Scientist: How does an antibody cover a site where oily side chains lie among lysines, arginines and glutamates, without burying a charge that has no partner? The target is the doublecortin domain of mouse retinitis pigmentosa 1-like 1 protein.

Target sequence: RRLTLVKNGDPRRQQTVVLSHKNTRSLAAFLGKASELLRFPVKQVYTTRGKKVDSLQTLLDGPSVLVCAGNEAFRCLEME

Starting antibody Fv: VH: QVQLVQSGAEVKKPGSSVKVSCKASGYKFGDHMIHWVRQAPGQGLEWMGEILPEFDITDYNQRFKGRVTITADESTSTAYMELSSLRSEDTAVYYCARTTIDAKIGPHIWGQGTLVTVSS VL: DIVMTQTPLSLSVTPGQPASISCRSSQSLDSNDDYTGLHWYLQKPGQSPQLLIYEASNRASGVPDRFSGSGSGTDFTLKISRVEAEDVGVYYCMQQGTVPITFGQGTKLEIK

Colleague: It has to balance shape against charge. All the structures and outcomes here are computed predictions, not experimental measurements. Antibody residues carry HC for heavy chain or LC for light chain, numbered sequentially along each, and unlabelled residues are the target's. Each variant is built on and compared with the baseline, the best design so far.

Scientist: What happens with HC Lys28 to Glu plus HC Phe55 to Tyr?

Colleague: That variant is probably inferior by the score, so the baseline stays. In CDR-H1, HC Glu28 rests against Arg25, replacing a close pairing of positive charges. In CDR-H2, HC Tyr55 keeps the ring's contacts with Val17, Lys33 and Leu37 and adds Leu19 and Asn23. Both look reasonable locally, but HC Met33 loses its backbone hydrogen bond to Glu36 and HC Ile57 leaves Gln15, which may outweigh the gains.

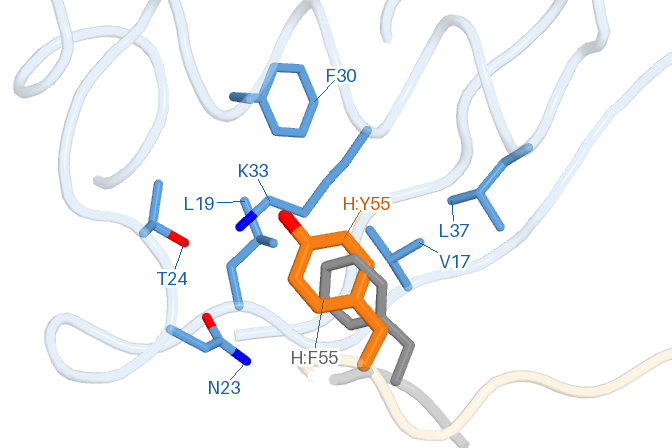
HC Phe55 to Tyr near Val17, Leu19, Lys33 and Leu37, with the old side chain gray, the new one orange and target residues blue. Here and below, any dashes link polar atoms that lie close in one sampled model; only those that persist from model to model count as bonds in the text.

Scientist: And LC Asp33 to Asn, in CDR-L1?

Colleague: Computed binding goes up, and this becomes the baseline. The aspartate sits close to Glu72, acid beside acid. Asparagine is similar in size but neutral, and settles against Glu72 and Phe40. Less repulsion and the added packing plausibly explain the gain.

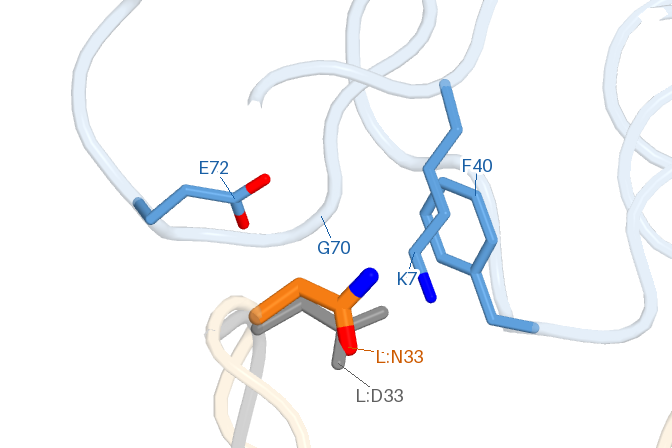
LC Asp33 to Asn, shown with Lys7, Phe40 and Glu72.

Scientist: What about LC Gly97 to Val with LC Thr98 to Gln?

Colleague: The modelled interaction gets stronger, and both swaps carry forward. These CDR-L3 residues do little directly: LC position 97 grazes Arg39 before and after, and LC Gln98 just reaches it, where threonine has no stable contact. In CDR-H3, however, HC Ile101 gains Ser35, Arg39 and Phe40, while HC Ile105 leaves Ser35, Phe40 and Pro41. The benefit may come through that rearrangement.

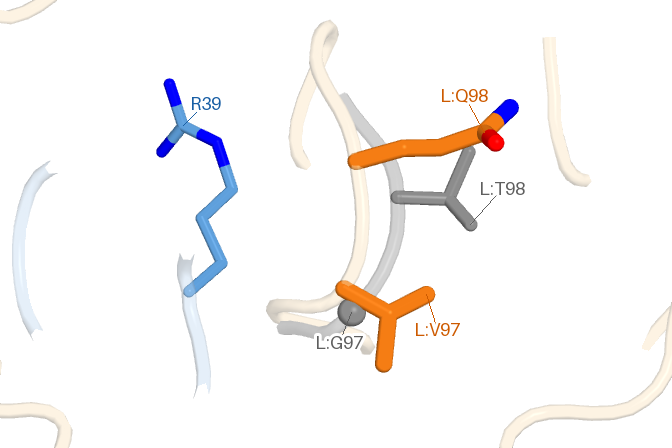
LC Gly97 to Val and LC Thr98 to Gln, shown with Arg39.

Scientist: How does HC Lys28 to Ile fare?

Colleague: It is about level by the score and is not kept. Isoleucine lies against Arg25 without lysine's like charge, and CDR-L1 gains hydrogen bonds, but HC Asp59 loses its salt bridge to Arg39. These changes may cancel.

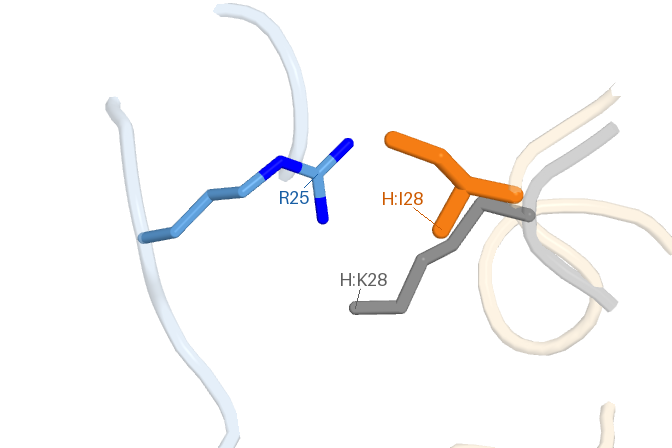
HC Lys28 to Ile beside Arg25.

Scientist: Take HC Glu54 to Asp together with HC Lys104 to Arg.

Colleague: This variant is superior by the score and becomes the baseline. The shorter HC Asp54 keeps the salt bridge to Lys33 and adds a backbone hydrogen bond to Asn23, while neighbouring HC Phe55 gains Leu19 and Asn23. HC Arg104 remains near positive Lys43, like the lysine, but donates a hydrogen bond to the backbone of Val42. Both swaps preserve charge and seem to refine the fit, though their shares cannot be separated.

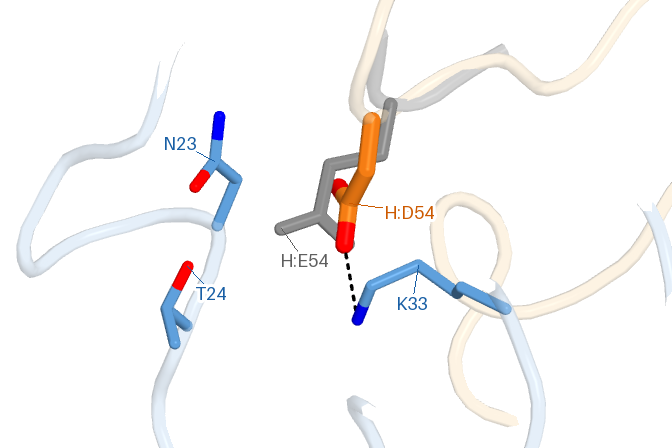
HC Glu54 to Asp with Asn23, Thr24 and Lys33.

Scientist: What comes of HC Ile57 to Gln and LC Ser31 to Glu?

Colleague: Computed binding goes down, so neither stays. HC Gln57 still touches Leu37 and trades packing against Gln15 for a hydrogen bond. LC Glu31 replaces a hydrogen bond to Lys7 with salt bridges to Lys7 and Arg13. Those contacts look attractive and don't explain the decline. Perhaps they fail to repay the cost of stripping water from polar groups.

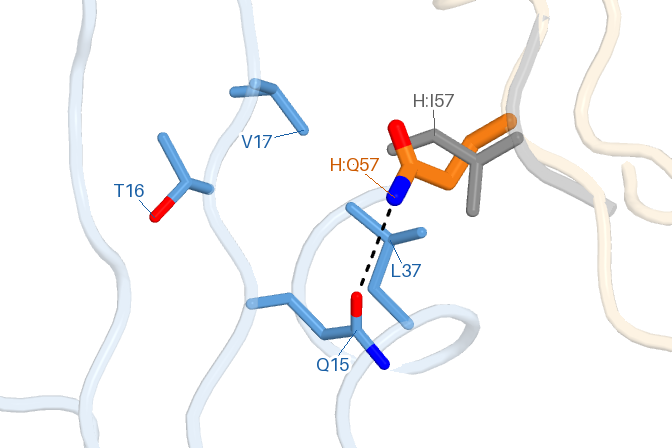
HC Ile57 to Gln near Gln15, Val17 and Leu37.

Scientist: And HC Glu50 to Asp with HC Phe55 to Leu?

Colleague: The modelled interaction gets weaker, and the baseline holds. Either acid at HC position 50 pairs with Arg39. HC Leu55, though, retains only Asn23 and Lys33, giving up the ring's reach to Val17, Leu19 and Leu37. Uncovering that hydrophobic patch is a likely cost, although the shorter acid could contribute.

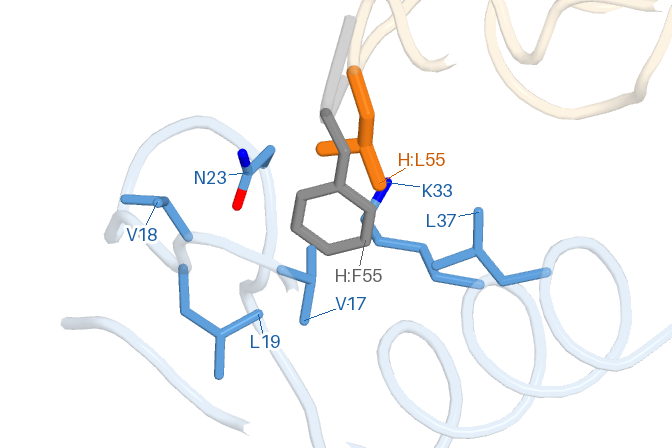
HC Phe55 to Leu with Val17, Leu19, Asn23, Lys33 and Leu37.

Scientist: What does HC Ile101 to Val do?

Colleague: Computed binding probably goes down, so isoleucine stays. It lies across Ser35, Arg39, Phe40 and Pro41, whereas valine, a carbon shorter, makes no lasting contact. HC Ile105 moves onto Ser35 and Phe40, perhaps an incomplete substitute.

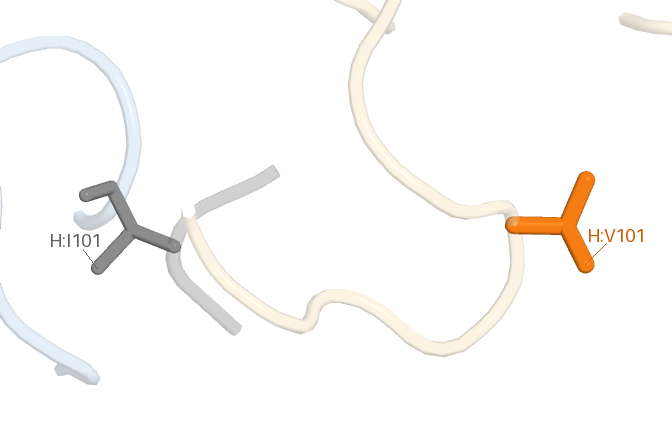
HC Ile101 to Val, with the old binder overlaid on the new pose and no target residue close enough to draw.

Scientist: Consider HC Asp102 to Phe alongside LC Asn33 to Phe.

Colleague: That pair is far inferior by the score and is dropped. HC Phe102 exchanges a salt bridge with Lys43 for packing against Arg39, Phe40 and Pro41. LC Phe33 touches Glu72 instead of Phe40. Meanwhile LC Tyr35 loses Phe40, and LC Ser31 its hydrogen bond to Lys7. The bulky rings may be displacing CDR-L1 from its seat.

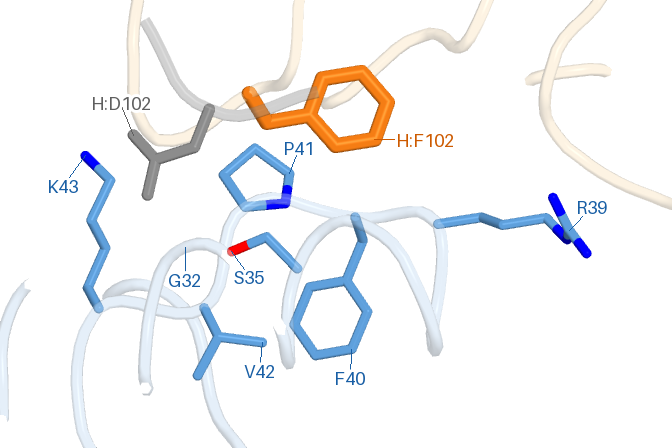
HC Asp102 to Phe near Arg39, Phe40, Pro41 and Lys43.

Scientist: How about HC Leu52 to Asp plus HC Ile57 to His?

Colleague: Computed binding goes down sharply, leaving the baseline as it is. HC Leu52 rests on Lys33 and Leu37. Aspartate there forms a salt bridge to Lys33, but abandons Leu37 and brings negative charge close to Glu36. HC His57 keeps Leu37 and loses Gln15. A charge that suits one residue of this target helix may well repel another a turn away.

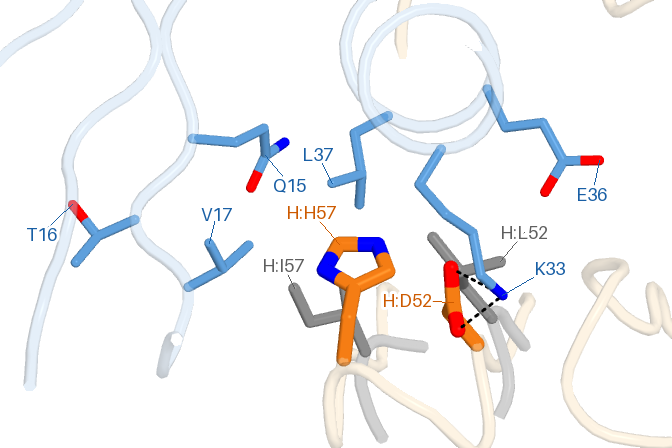
HC Leu52 to Asp and HC Ile57 to His with Gln15, Lys33, Glu36 and Leu37.

Scientist: At the same positions, what of HC Leu52 to Ala and HC Ile57 to Ser?

Colleague: The modelled interaction gets much weaker, and both are set aside. In place of firm packing, HC Ala52 only brushes Leu37, and HC Ser57 skims Gln15, Thr16 and Leu37. No charge is introduced, which suggests that hydrophobic bulk itself matters in this part of CDR-H2.

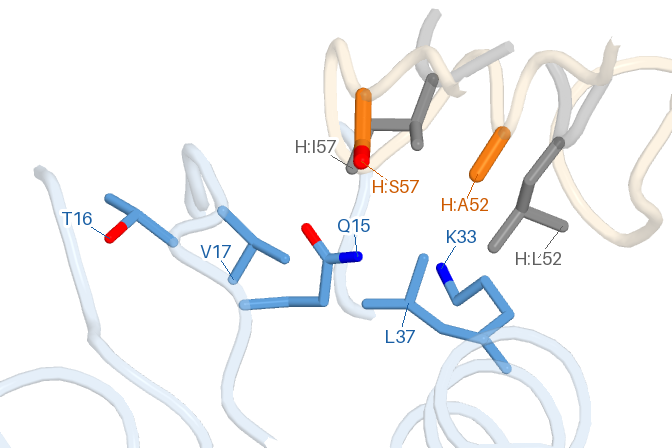
HC Leu52 to Ala and HC Ile57 to Ser with Gln15, Thr16, Lys33 and Leu37.

Scientist: What follows from HC Met33 to Asn, in CDR-H1?

Colleague: Computed binding hardly moves, and methionine remains. Both residues lie against Glu36, and asparagine adds hydrogen bonds to its side chain and backbone. However, HC Asp54 loses its backbone bond to Asn23 and HC Phe55 slips off Leu19, possibly offsetting the gain.

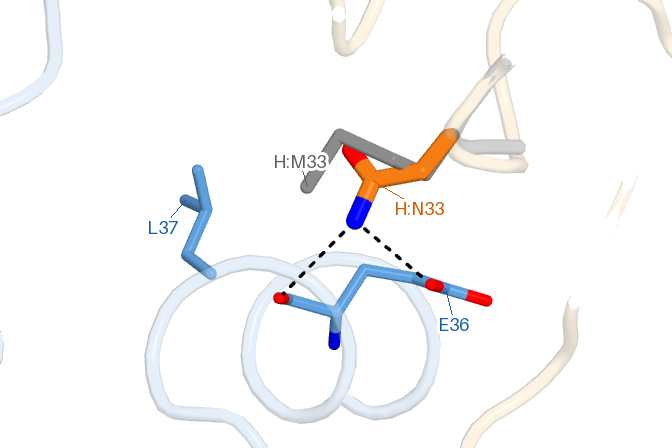
HC Met33 to Asn beside Glu36 and Leu37.

Scientist: And HC Asp54 to Tyr with LC Val99 to Gln?

Colleague: By the score it is far inferior, so neither is adopted. In the baseline, HC Asp54 bonds with Lys33 and Asn23, while LC Val99 only grazes Arg39. The variant cannot be placed reliably on the target, so its contacts are unknown. Losing the small acid beside Lys33 is one possible cause.

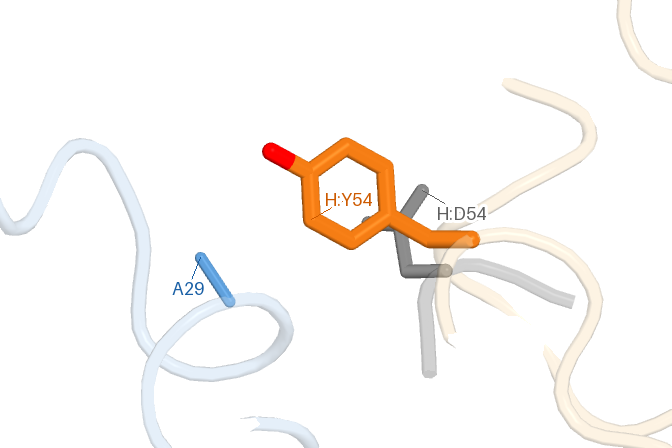
HC Asp54 to Tyr near Ala29, with the old binder overlaid on the new pose.

Scientist: What about HC Asp102 to Thr?

Colleague: The modelled interaction is about as strong as before, and aspartate stays. Threonine gives up the Lys43 salt bridge and finds no steady partner, while HC Phe55 gains Phe30 and HC Ile57 gains Val17. That bridge appears dispensable, or at least easily compensated.

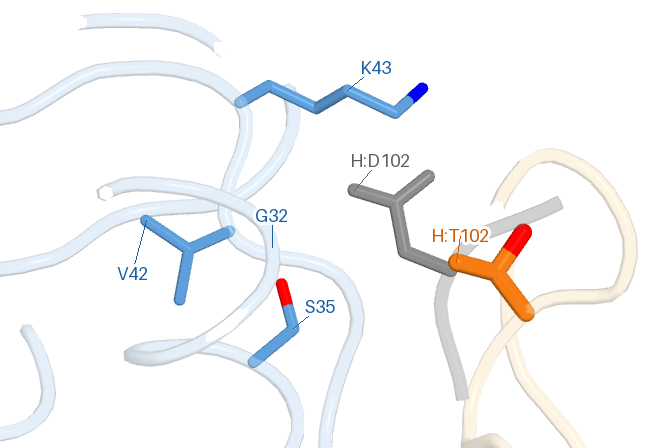
HC Asp102 to Thr with Ser35, Val42 and Lys43.

Scientist: How does LC Asn33 to Pro compare?

Colleague: Computed binding goes down, so asparagine is retained. Proline loses the Phe40 contact and scarcely reaches Glu72. LC Asn32 takes over Phe40 but loses its hydrogen bond to the backbone of Asn8. Proline's constrained backbone may reshape the loop, so neutrality alone seems insufficient here.

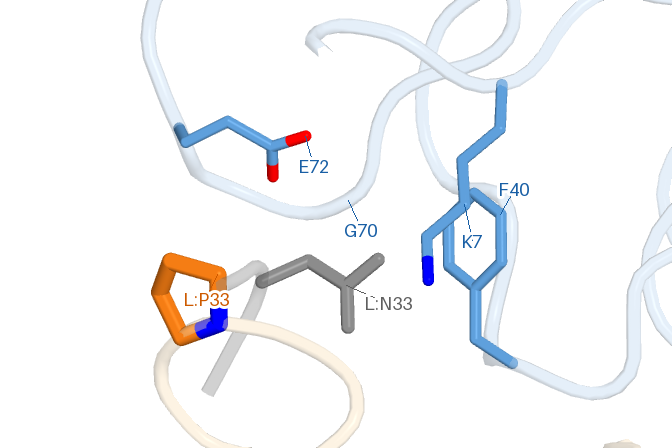
LC Asn33 to Pro with Lys7, Phe40 and Glu72.

Scientist: And HC Arg104 to Val combined with LC Val99 to Gln?

Colleague: The variant roughly ties by the score, and the baseline stands. HC Val104 touches Pro41, shedding both the hydrogen bond to Val42 and the like charge near Lys43. LC Gln99 presses closer to Arg39 than valine does, while HC Glu50 loses its salt bridge there. Since this glutamine is tolerated here, suspicion for the earlier large drop leans toward HC Tyr54, though neither is tested alone.

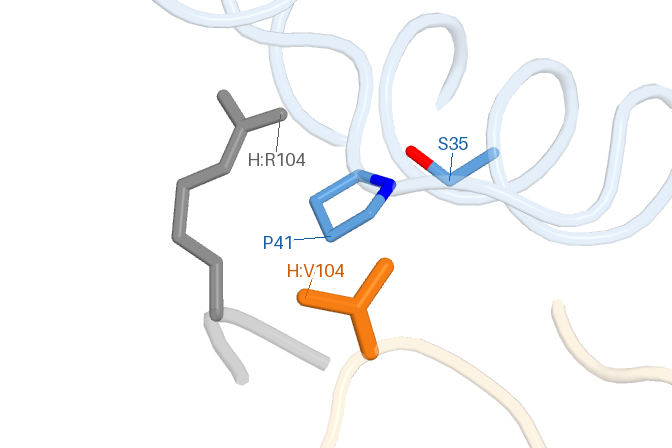
HC Arg104 to Val near Ser35 and Pro41, with the old binder overlaid on the new pose.

Scientist: Which design comes out best overall?

Colleague: The one carrying LC Asp33 to Asn, LC Gly97 to Val, LC Thr98 to Gln, HC Glu54 to Asp and HC Lys104 to Arg. It is far superior to the start by the score, and its interface is predicted with confidence.

Final sequence: VH: QVQLVQSGAEVKKPGSSVKVSCKASGYKFGDHMIHWVRQAPGQGLEWMGEILPDFDITDYNQRFKGRVTITADESTSTAYMELSSLRSEDTAVYYCARTTIDARIGPHIWGQGTLVTVSS VL: DIVMTQTPLSLSVTPGQPASISCRSSQSLDSNNDYTGLHWYLQKPGQSPQLLIYEASNRASGVPDRFSGSGSGTDFTLKISRVEAEDVGVYYCMQQVQVPITFGQGTKLEIK

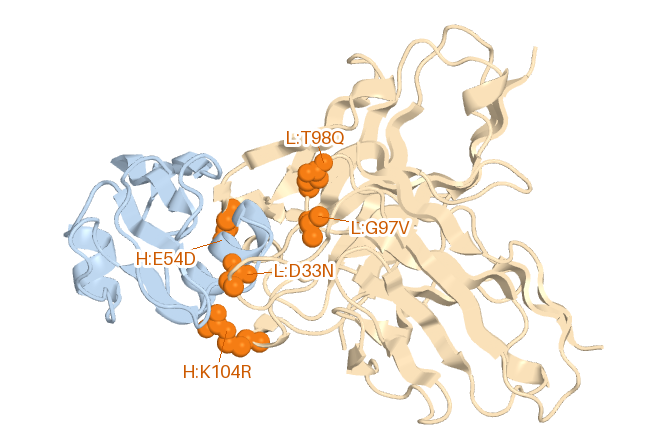
The whole final complex, with the target pale blue, the binder pale orange and side chains that differ from the start as orange spheres.

Scientist: So what does this target want from a binder?

Colleague: The predictions favor a hydrophobic centre with well-fitted polar edges. HC Leu52, HC Phe55 and HC Ile57 surround Leu37, with the ring extending to Val17 and Leu19. Around Phe40 and Pro41, they favor LC Tyr35's packing, a neutral amide at LC position 33 and probably isoleucine's full length at HC position 101, which CDR-L3 may help to place.

At the edges, the preferred design pairs HC Asp31 and HC Asp54 with Lys33, and HC Glu50 and HC Asp59 with Arg39. HC positions 28, 33, 102 and 104 each accept some change with little computed effect.

The predictions argue against smaller or more polar residues in the CDR-H2 hydrophobic cluster, an acid close to Glu36 or Glu72, and proline at LC position 33. They also disfavor variants with new aromatic rings there or at HC positions 54 and 102. Much of that evidence comes from paired swaps, so individual blame is uncertain. Extra hydrogen bonds and salt bridges do not reliably raise computed binding, so judge each by the packing it preserves.